Student: The target is a YbaB/EbfC family DNA-binding protein from Mycobacteroides abscessus: MTTPTTGQPAVSGPAARSAQEIFESLDDHGKNDFVDKELDDVYDGLDRLIKKLGALKVKVESEDGRMAVTVAYNGRTVELYMDDGLTTQRDHLSLEREANELAALAWKEIQRMRQEIENKAIEFMPPG

The starting design is a 67-residue minibinder: SLELKEIIKTVEFHLDLPEEALESFEKLVEKMVMGKIKGYEKVEAKAKKVGPDTIVFEITFKYLSPN

In silico complex, binder last:
């Protein structure tokens, strides 16, 4: 007696072979084509993940709000804000140190957000 | 006896990742692909920057075949 499929996305039943059984039955050319199809099936998920990672930006402000640094997913600083007059009120080395400290904080947050995205992607991987 | 065979595929993405991020992303791709088919002995992914905003993944599918 066959066991009916109840609400599952995966195909199973006595008339159907598993993906593993199908793959193992194929010759080398067929195995190559099977792998192409598998990659096509997961490509959209990979592309969405990469685009989500590529859109990450983090802005960190100084405590007084007079300086802010924005860092993108690749570690590059894409924006530096300094309040009017700050460059005449503070020496260059002090400004560089604070900007570097803000960038380091922003980069740390980027790494945390990236790890969270990667963890969620693994959690929702399609079954085989 | 069984023989270990390989199928190698290449996919390209437009993203500028720093070098230290590539290994973590390789492992993610391996896990996402390996979860599809139980018939692979191993899936390996290697990422290489081939331009300022282009990353190529070389994905190796290893499986055992009777010979």
């Amino acid at each position: 007696m066959t066991t009916p499929t109840t609400g599952q996305p995966a195909v199973s039943g006595p008339a159907a072979r598993s993906a593993q059984e199908i793959f193992e039955s194929l010759d080398d050319h067929g195995k190559n084509d099977f792998v192409d199809k598998e990659l096509d099936d997961v490509y959209d998920g990979l592309d969405r993940l990469i685009k989500k990672l590529g859109a990450l930006k983090v802005k960190v402000e100084s405590e007084d709000g007079r300086m802010a640094v924005t860092v993108a997913y690749n570690g590059r600083t894409v924006e530096l804000y300094m309040d009017d007059g700050l460059t005449t009120q503070r020496d260059h080395l002090s400004l560089e140190r604070e900007a570097n400290e803000l960038a380091a904080l922003a980069w740390k947050e980027i790494q945390r957000m990236r790890q969270e995205i990667e963890n969620k992607a693994i959690e929702f991987m399609p079954p085989g | 006896s069984l023989e270990l065979k390989e199928i190698i595929k290449t996919v390209e993405f437009h993203l500028d990742l720093p070098e230290e991020a590539l290994e973590s992303f390789e492992k993610l791709v391996e896990k996402m692909v390996m979860g599809k088919i139980k018939g692979y002995e191993k899936v390996e992914a290697k990422a290489k920057k081939v331009g300022p905003d282009t990353i190529v993944f070389e994905i190796t599918f290893k499986y055992l075949s009777p010979n």

How does it sit?

Tutor: Its first and third strands, first helix and loops lie against a mostly helical surface, covering target Val35, Leu39, Leu46 and Ile50, while binder Lys5 and Lys9 pair with target Asp28 and Asp36. All structures here are predictions, and the binding verdicts are computed from them, not measured.

Student: Binder Lys9 also hydrogen-bonds to target Asn32, and binder Phe13 touches target Tyr43, Leu46, Asp47 and Ile50. Which way does K9H/F13W shift affinity?

Tutor: Downward; predicted affinity drops. His9 hydrogen-bonds to target Asp36 but loses the salt bridge and the Asn32 bond. Trp13 keeps most of the old packing, so losing lysine may be the cost, though neither substitution is isolated.

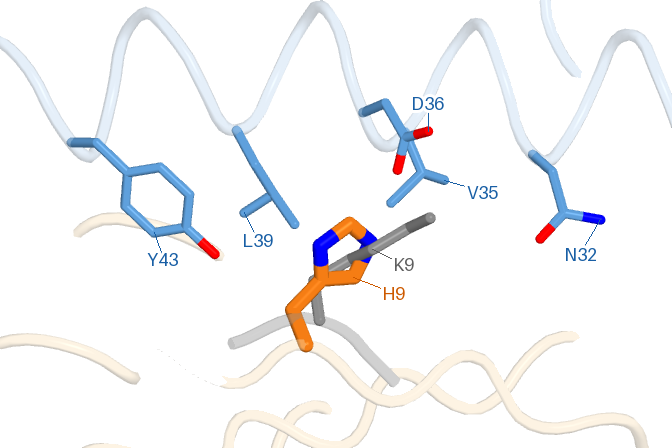
K9H, with the old side chain gray, the new one orange, and target residues including Asn32 and Asp36 blue. Dashes in these pictures mark polar contacts in a single prediction; the text counts only contacts that most of the models share.

Student: Binder Phe61 rests on target Val35 and Leu39. Does changing it along with Phe13, as F13V/F61M, improve binding?

Tutor: Yes, predicted binding goes up, making this the running best. Val13 keeps target Leu46 and Ile50, and Met61 keeps both partners. Less bulky side chains may let the sheet settle better, but either substitution could be responsible.

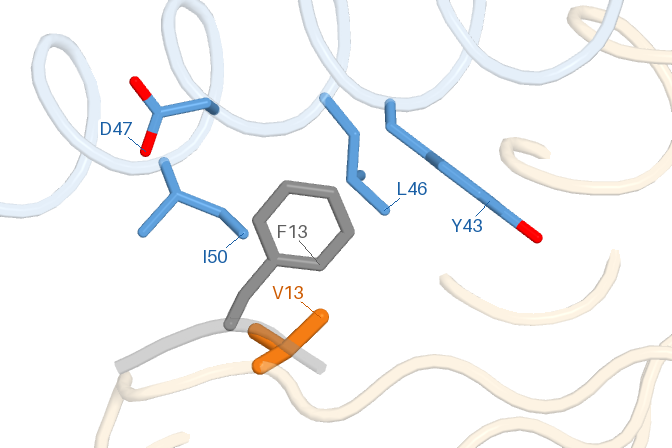
F13V beside target Tyr43, Leu46, Asp47 and Ile50.

Student: Binder Lys9 bonds to target Asn32 and Asp36, while binder Val29 grazes target Leu46. With K9L/V29I, does the binder hold on differently?

Tutor: Yes, it is predicted to hold far worse. No reliable bound arrangement emerges, so there are no new contacts to read. Leucine cannot make lysine's polar bonds, which is one plausible cause.

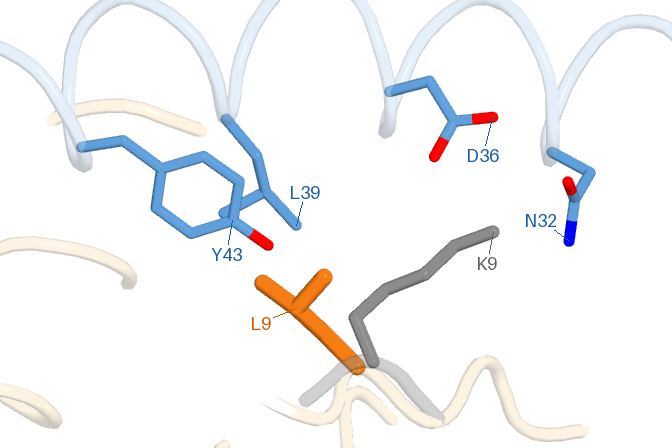
K9L laid onto the earlier design's pose, near target Asn32 and Asp36.

Student: Binder Val13 touches target Leu46 and Ile50, and binder Phe25 touches target Leu46, Leu49 and Leu53. Is V13A/F25K an upgrade?

Tutor: No, a predicted downgrade. Ala13 hardly reaches target Ile50, and Lys25 pairs with target Glu118 but sits near the positive Arg114. Both substitutions give up hydrophobic packing, which the salt bridge probably cannot repay.

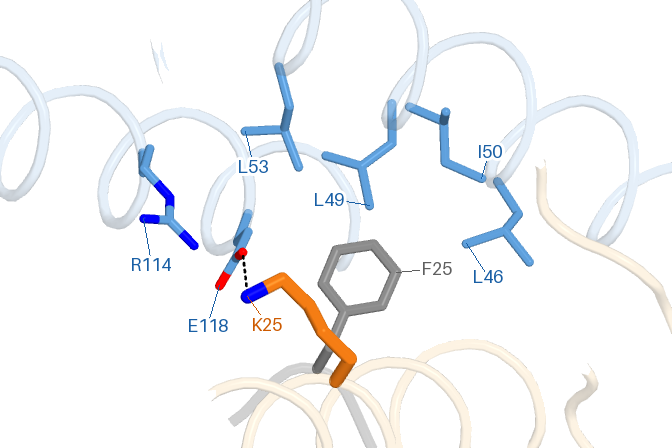
F25K among target Leu46, Leu49, Leu53, Arg114 and Glu118.

Student: Binder Ser24 just brushes target Glu118. Is the S24N candidate a weaker or stronger partner?

Tutor: Neither, by prediction, so serine stays. Asn24 brushes target Gln115 instead, apparently trading one marginal contact for another.

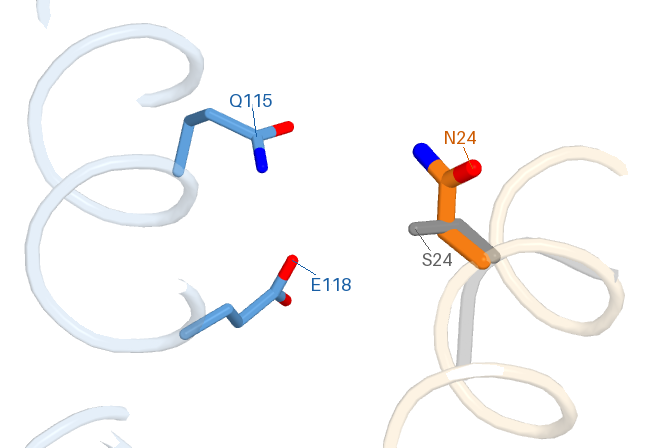
S24N near target Gln115 and Glu118.

Student: Binder Ile7 lies against target Lys31 and Val35. Where does I7Y stand relative to the running best?

Tutor: Level with it in predicted binding, and it is not kept. Tyr7 hydrogen-bonds to target Asp36, but binder Lys9 loses its bond to target Asn32, so gain and loss may cancel.

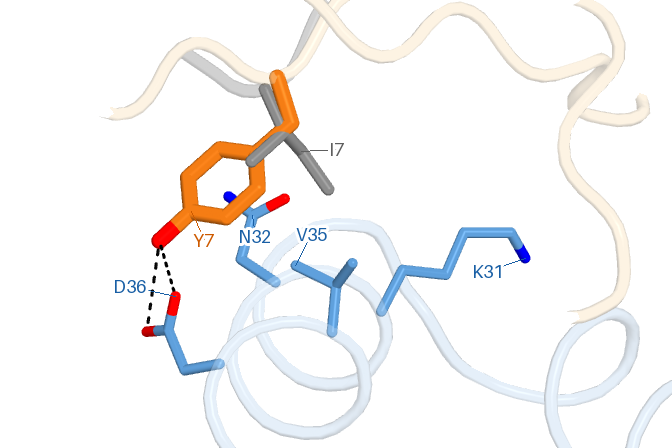
I7Y beside target Lys31, Asn32, Val35 and Asp36.

Student: Binder Phe25 sits among the target's leucines, and binder Lys36 forms salt bridges with target Glu38 and Asp41. Which way does F25D/K36N move affinity?

Tutor: Downward; affinity is expected to fall. Asp25 pairs with target Arg114 but lies near the negative Glu118, while Asn36 retains only target Val42. Lost packing and lost salt bridges could both contribute.

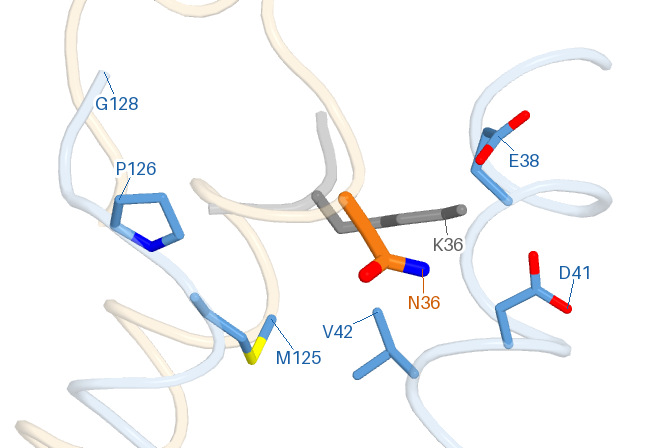
K36N near target Glu38, Asp41 and Val42.

Student: Binder Met32 nestles against target Gly45, Leu46, Ala121 and Met125. Does M32V bind better?

Tutor: No, modelled binding is far worse. Val32 still meets target Leu46 and Met125 but misses Gly45 and Ala121, and binder Lys36 loses target Asp41. Short, branched valine probably cannot fill the space that methionine reaches, and it also suits a helix less well.

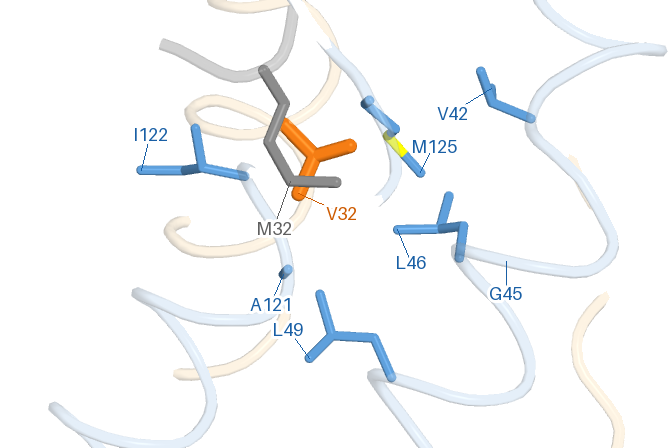
M32V among target Gly45, Leu46, Ala121 and Met125.

Student: Binder Leu28 contacts target Leu49, Glu118 and Ala121. If we swap in L28T, does the hold change?

Tutor: Yes, it is predicted to hold better and becomes the running best. Thr28 hydrogen-bonds to target Glu118 and touches Ile122, while binder Pro18 gains target Trp107. Threonine seems to suit this border, offering a hydroxyl to the acid and a methyl group for packing.

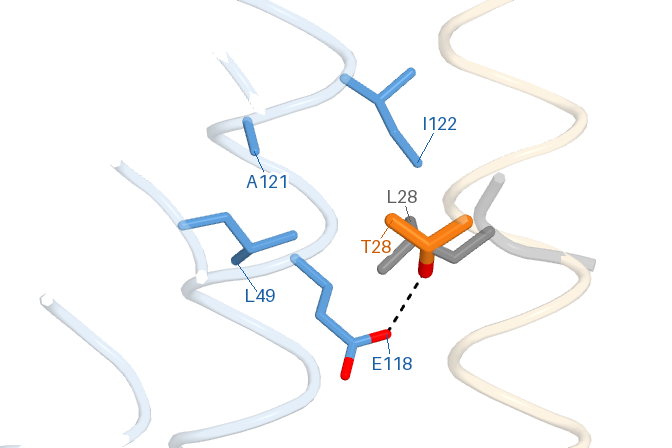
L28T beside target Leu49, Glu118, Ala121 and Ile122.

Student: Binder Leu4 makes no lasting contact with the target. Is L4E an upgrade?

Tutor: More of a sidegrade in the predictions, so leucine stays. Glu4 does not engage the target either, which probably explains why the charge matters little.

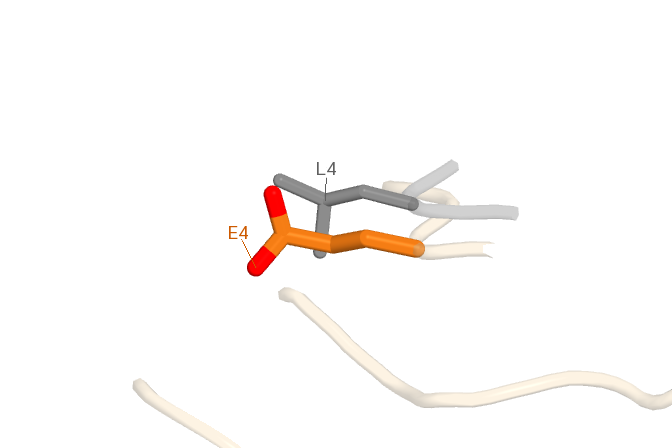
L4E, with no target residue close enough to be drawn.

Student: Binder Val13 meets target Leu46 and Ile50, and binder Ser65 hydrogen-bonds to target Asp28. Is V13W/S65R a weaker or stronger partner?

Tutor: Weaker, the prediction suggests. Trp13 adds target Tyr43 and Arg65 forms a salt bridge with target Asp28, while binder Lys5 and Asp16 lose some packing. The contacts do not clearly explain the drop, though both candidates carrying Trp13 fall behind, hinting at excess bulk.

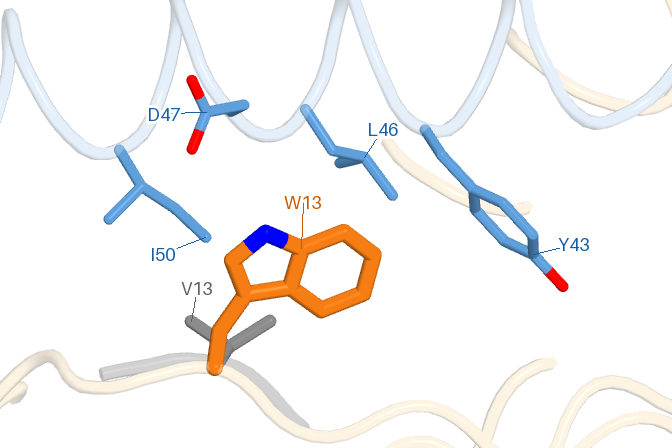
V13W beside target Tyr43, Leu46, Asp47 and Ile50.

Student: Binder Val11 touches target Tyr43, and binder Leu15 touches target Ile50, Leu53 and Tyr73. Where does V11I/L15I stand?

Tutor: Level with the running best in computed binding, and it is not carried forward. Both isoleucines keep the old partners, suggesting that these sites tolerate similar hydrophobic shapes.

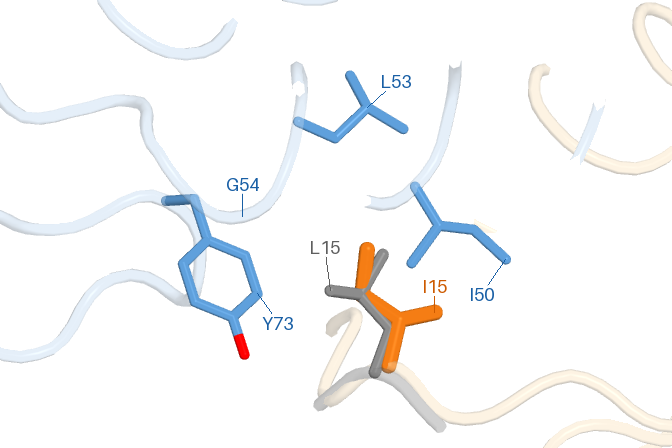
L15I among target Ile50, Leu53, Gly54 and Tyr73.

Student: Binder Ala21 skims target Arg114, while binder Phe25 now meets target Glu118 as well as the leucines. In which direction does A21S/F25L shift affinity?

Tutor: Neither; predicted affinity is about unchanged, and the running best stands. Ser21 hydrogen-bonds to target Arg114, and Leu25 makes only light contacts. The new bond may offset looser packing, or staying hydrophobic at position 25 may be enough.

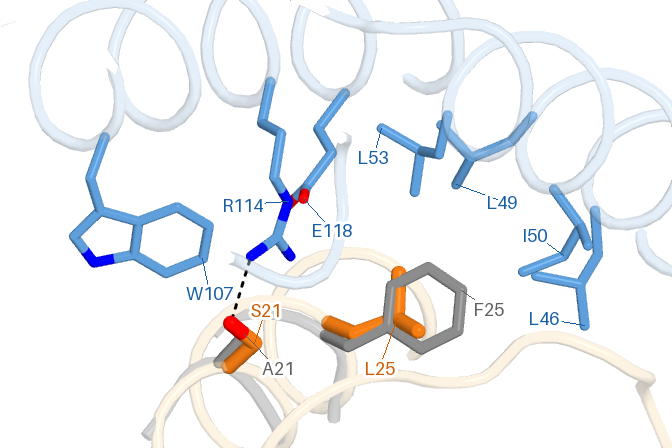
F25L and A21S near target Leu49, Leu53, Arg114 and Glu118.

Student: K9Y/A21D replaces that same lightly touching alanine, plus the binder lysine bonded to target Asn32 and Asp36. Does it bind better?

Tutor: No, it is predicted to bind worse. Asp21 gains a salt bridge to target Arg114, but Tyr9 keeps only target Leu39. The new pair seemingly fails to make up for lysine's polar bonds.

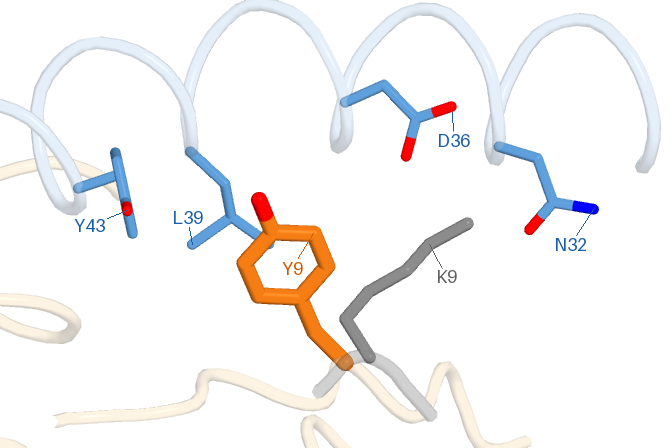
K9Y beside target Asn32, Asp36, Leu39 and Tyr43.

Student: Binder Lys9 still has those bonds in the running best, and binder Thr28 bonds to target Glu118. Does K9F/T28E hold on any differently?

Tutor: Yes, its predicted hold is far poorer, with no dependable placement on the target. Phenylalanine cannot form lysine's salt bridge, and Glu28 might repel target Glu118, but both explanations are inferences from chemistry.

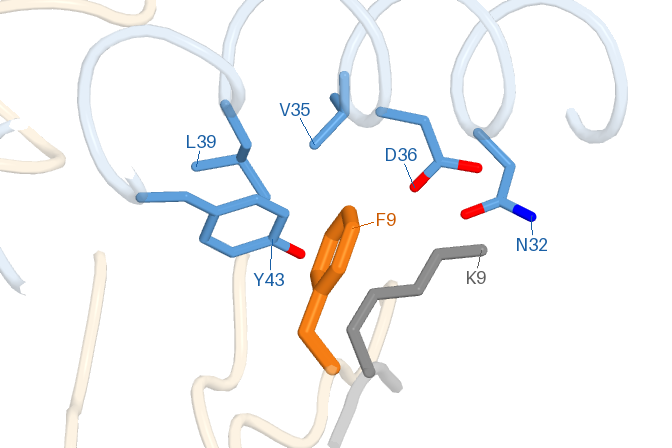
K9F laid onto the earlier design's pose, near target Asn32, Asp36 and Leu39.

Student: Binder Gly35 has no steady partner, and binder Tyr40 rests on target Phe23 and Val35. Is G35Y/Y40L an upgrade?

Tutor: Yes, a predicted upgrade, and it is kept. Binder Tyr35 reaches target Ile122 and Met125, while binder Leu40 retains target Phe23. The ring plausibly helps by covering more hydrophobic surface, and replacing glycine may steady the helix, though Y40L could share the credit.

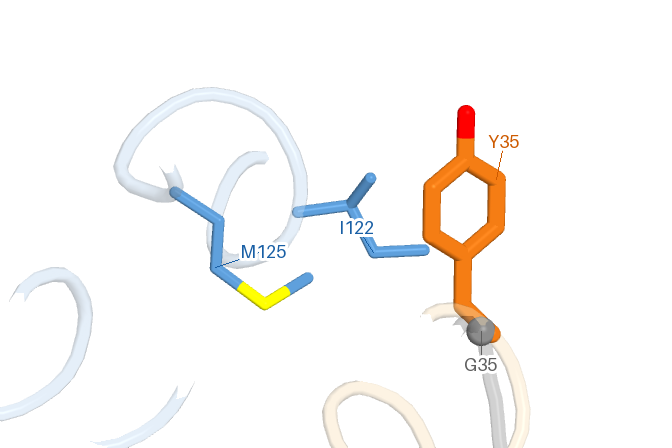
G35Y beside target Ile122 and Met125.

Student: Which design is best overall?

Tutor: The one carrying F13V/L28T/G35Y/Y40L/F61M, predicted to bind far better than the start: SLELKEIIKTVEVHLDLPEEALESFEKTVEKMVMYKIKGLEKVEAKAKKVGPDTIVFEITMKYLSPN

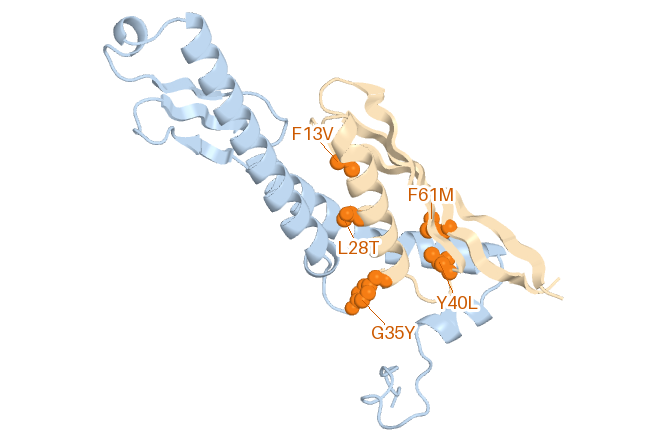
The whole final complex, with the target pale blue, the binder pale orange, and side chains that differ from the start as orange spheres.

Student: What does this target want from a binder?

Tutor: The predictions favor a hydrophobic center with matched polar edges. On the binder's helix, that means long, flexible Met32, a hydrophobic residue at 25, and small, polar Thr28 facing target Glu118. Positions 28 and 32 have the clearest evidence, since each is changed alone. Paired substitutions support Val13 with Met61, and Tyr35 with Leu40. At the edges, the predictions favor binder Lys9 against target Asn32 and Asp36, and probably binder Lys36 against target Glu38 and Asp41.

They argue against valine at binder position 32 and, less directly, against charge at 25, tryptophan at 13 and glutamate at 28. Every candidate that replaces Lys9 also falls behind, although always alongside another substitution, so the predictions favor keeping it.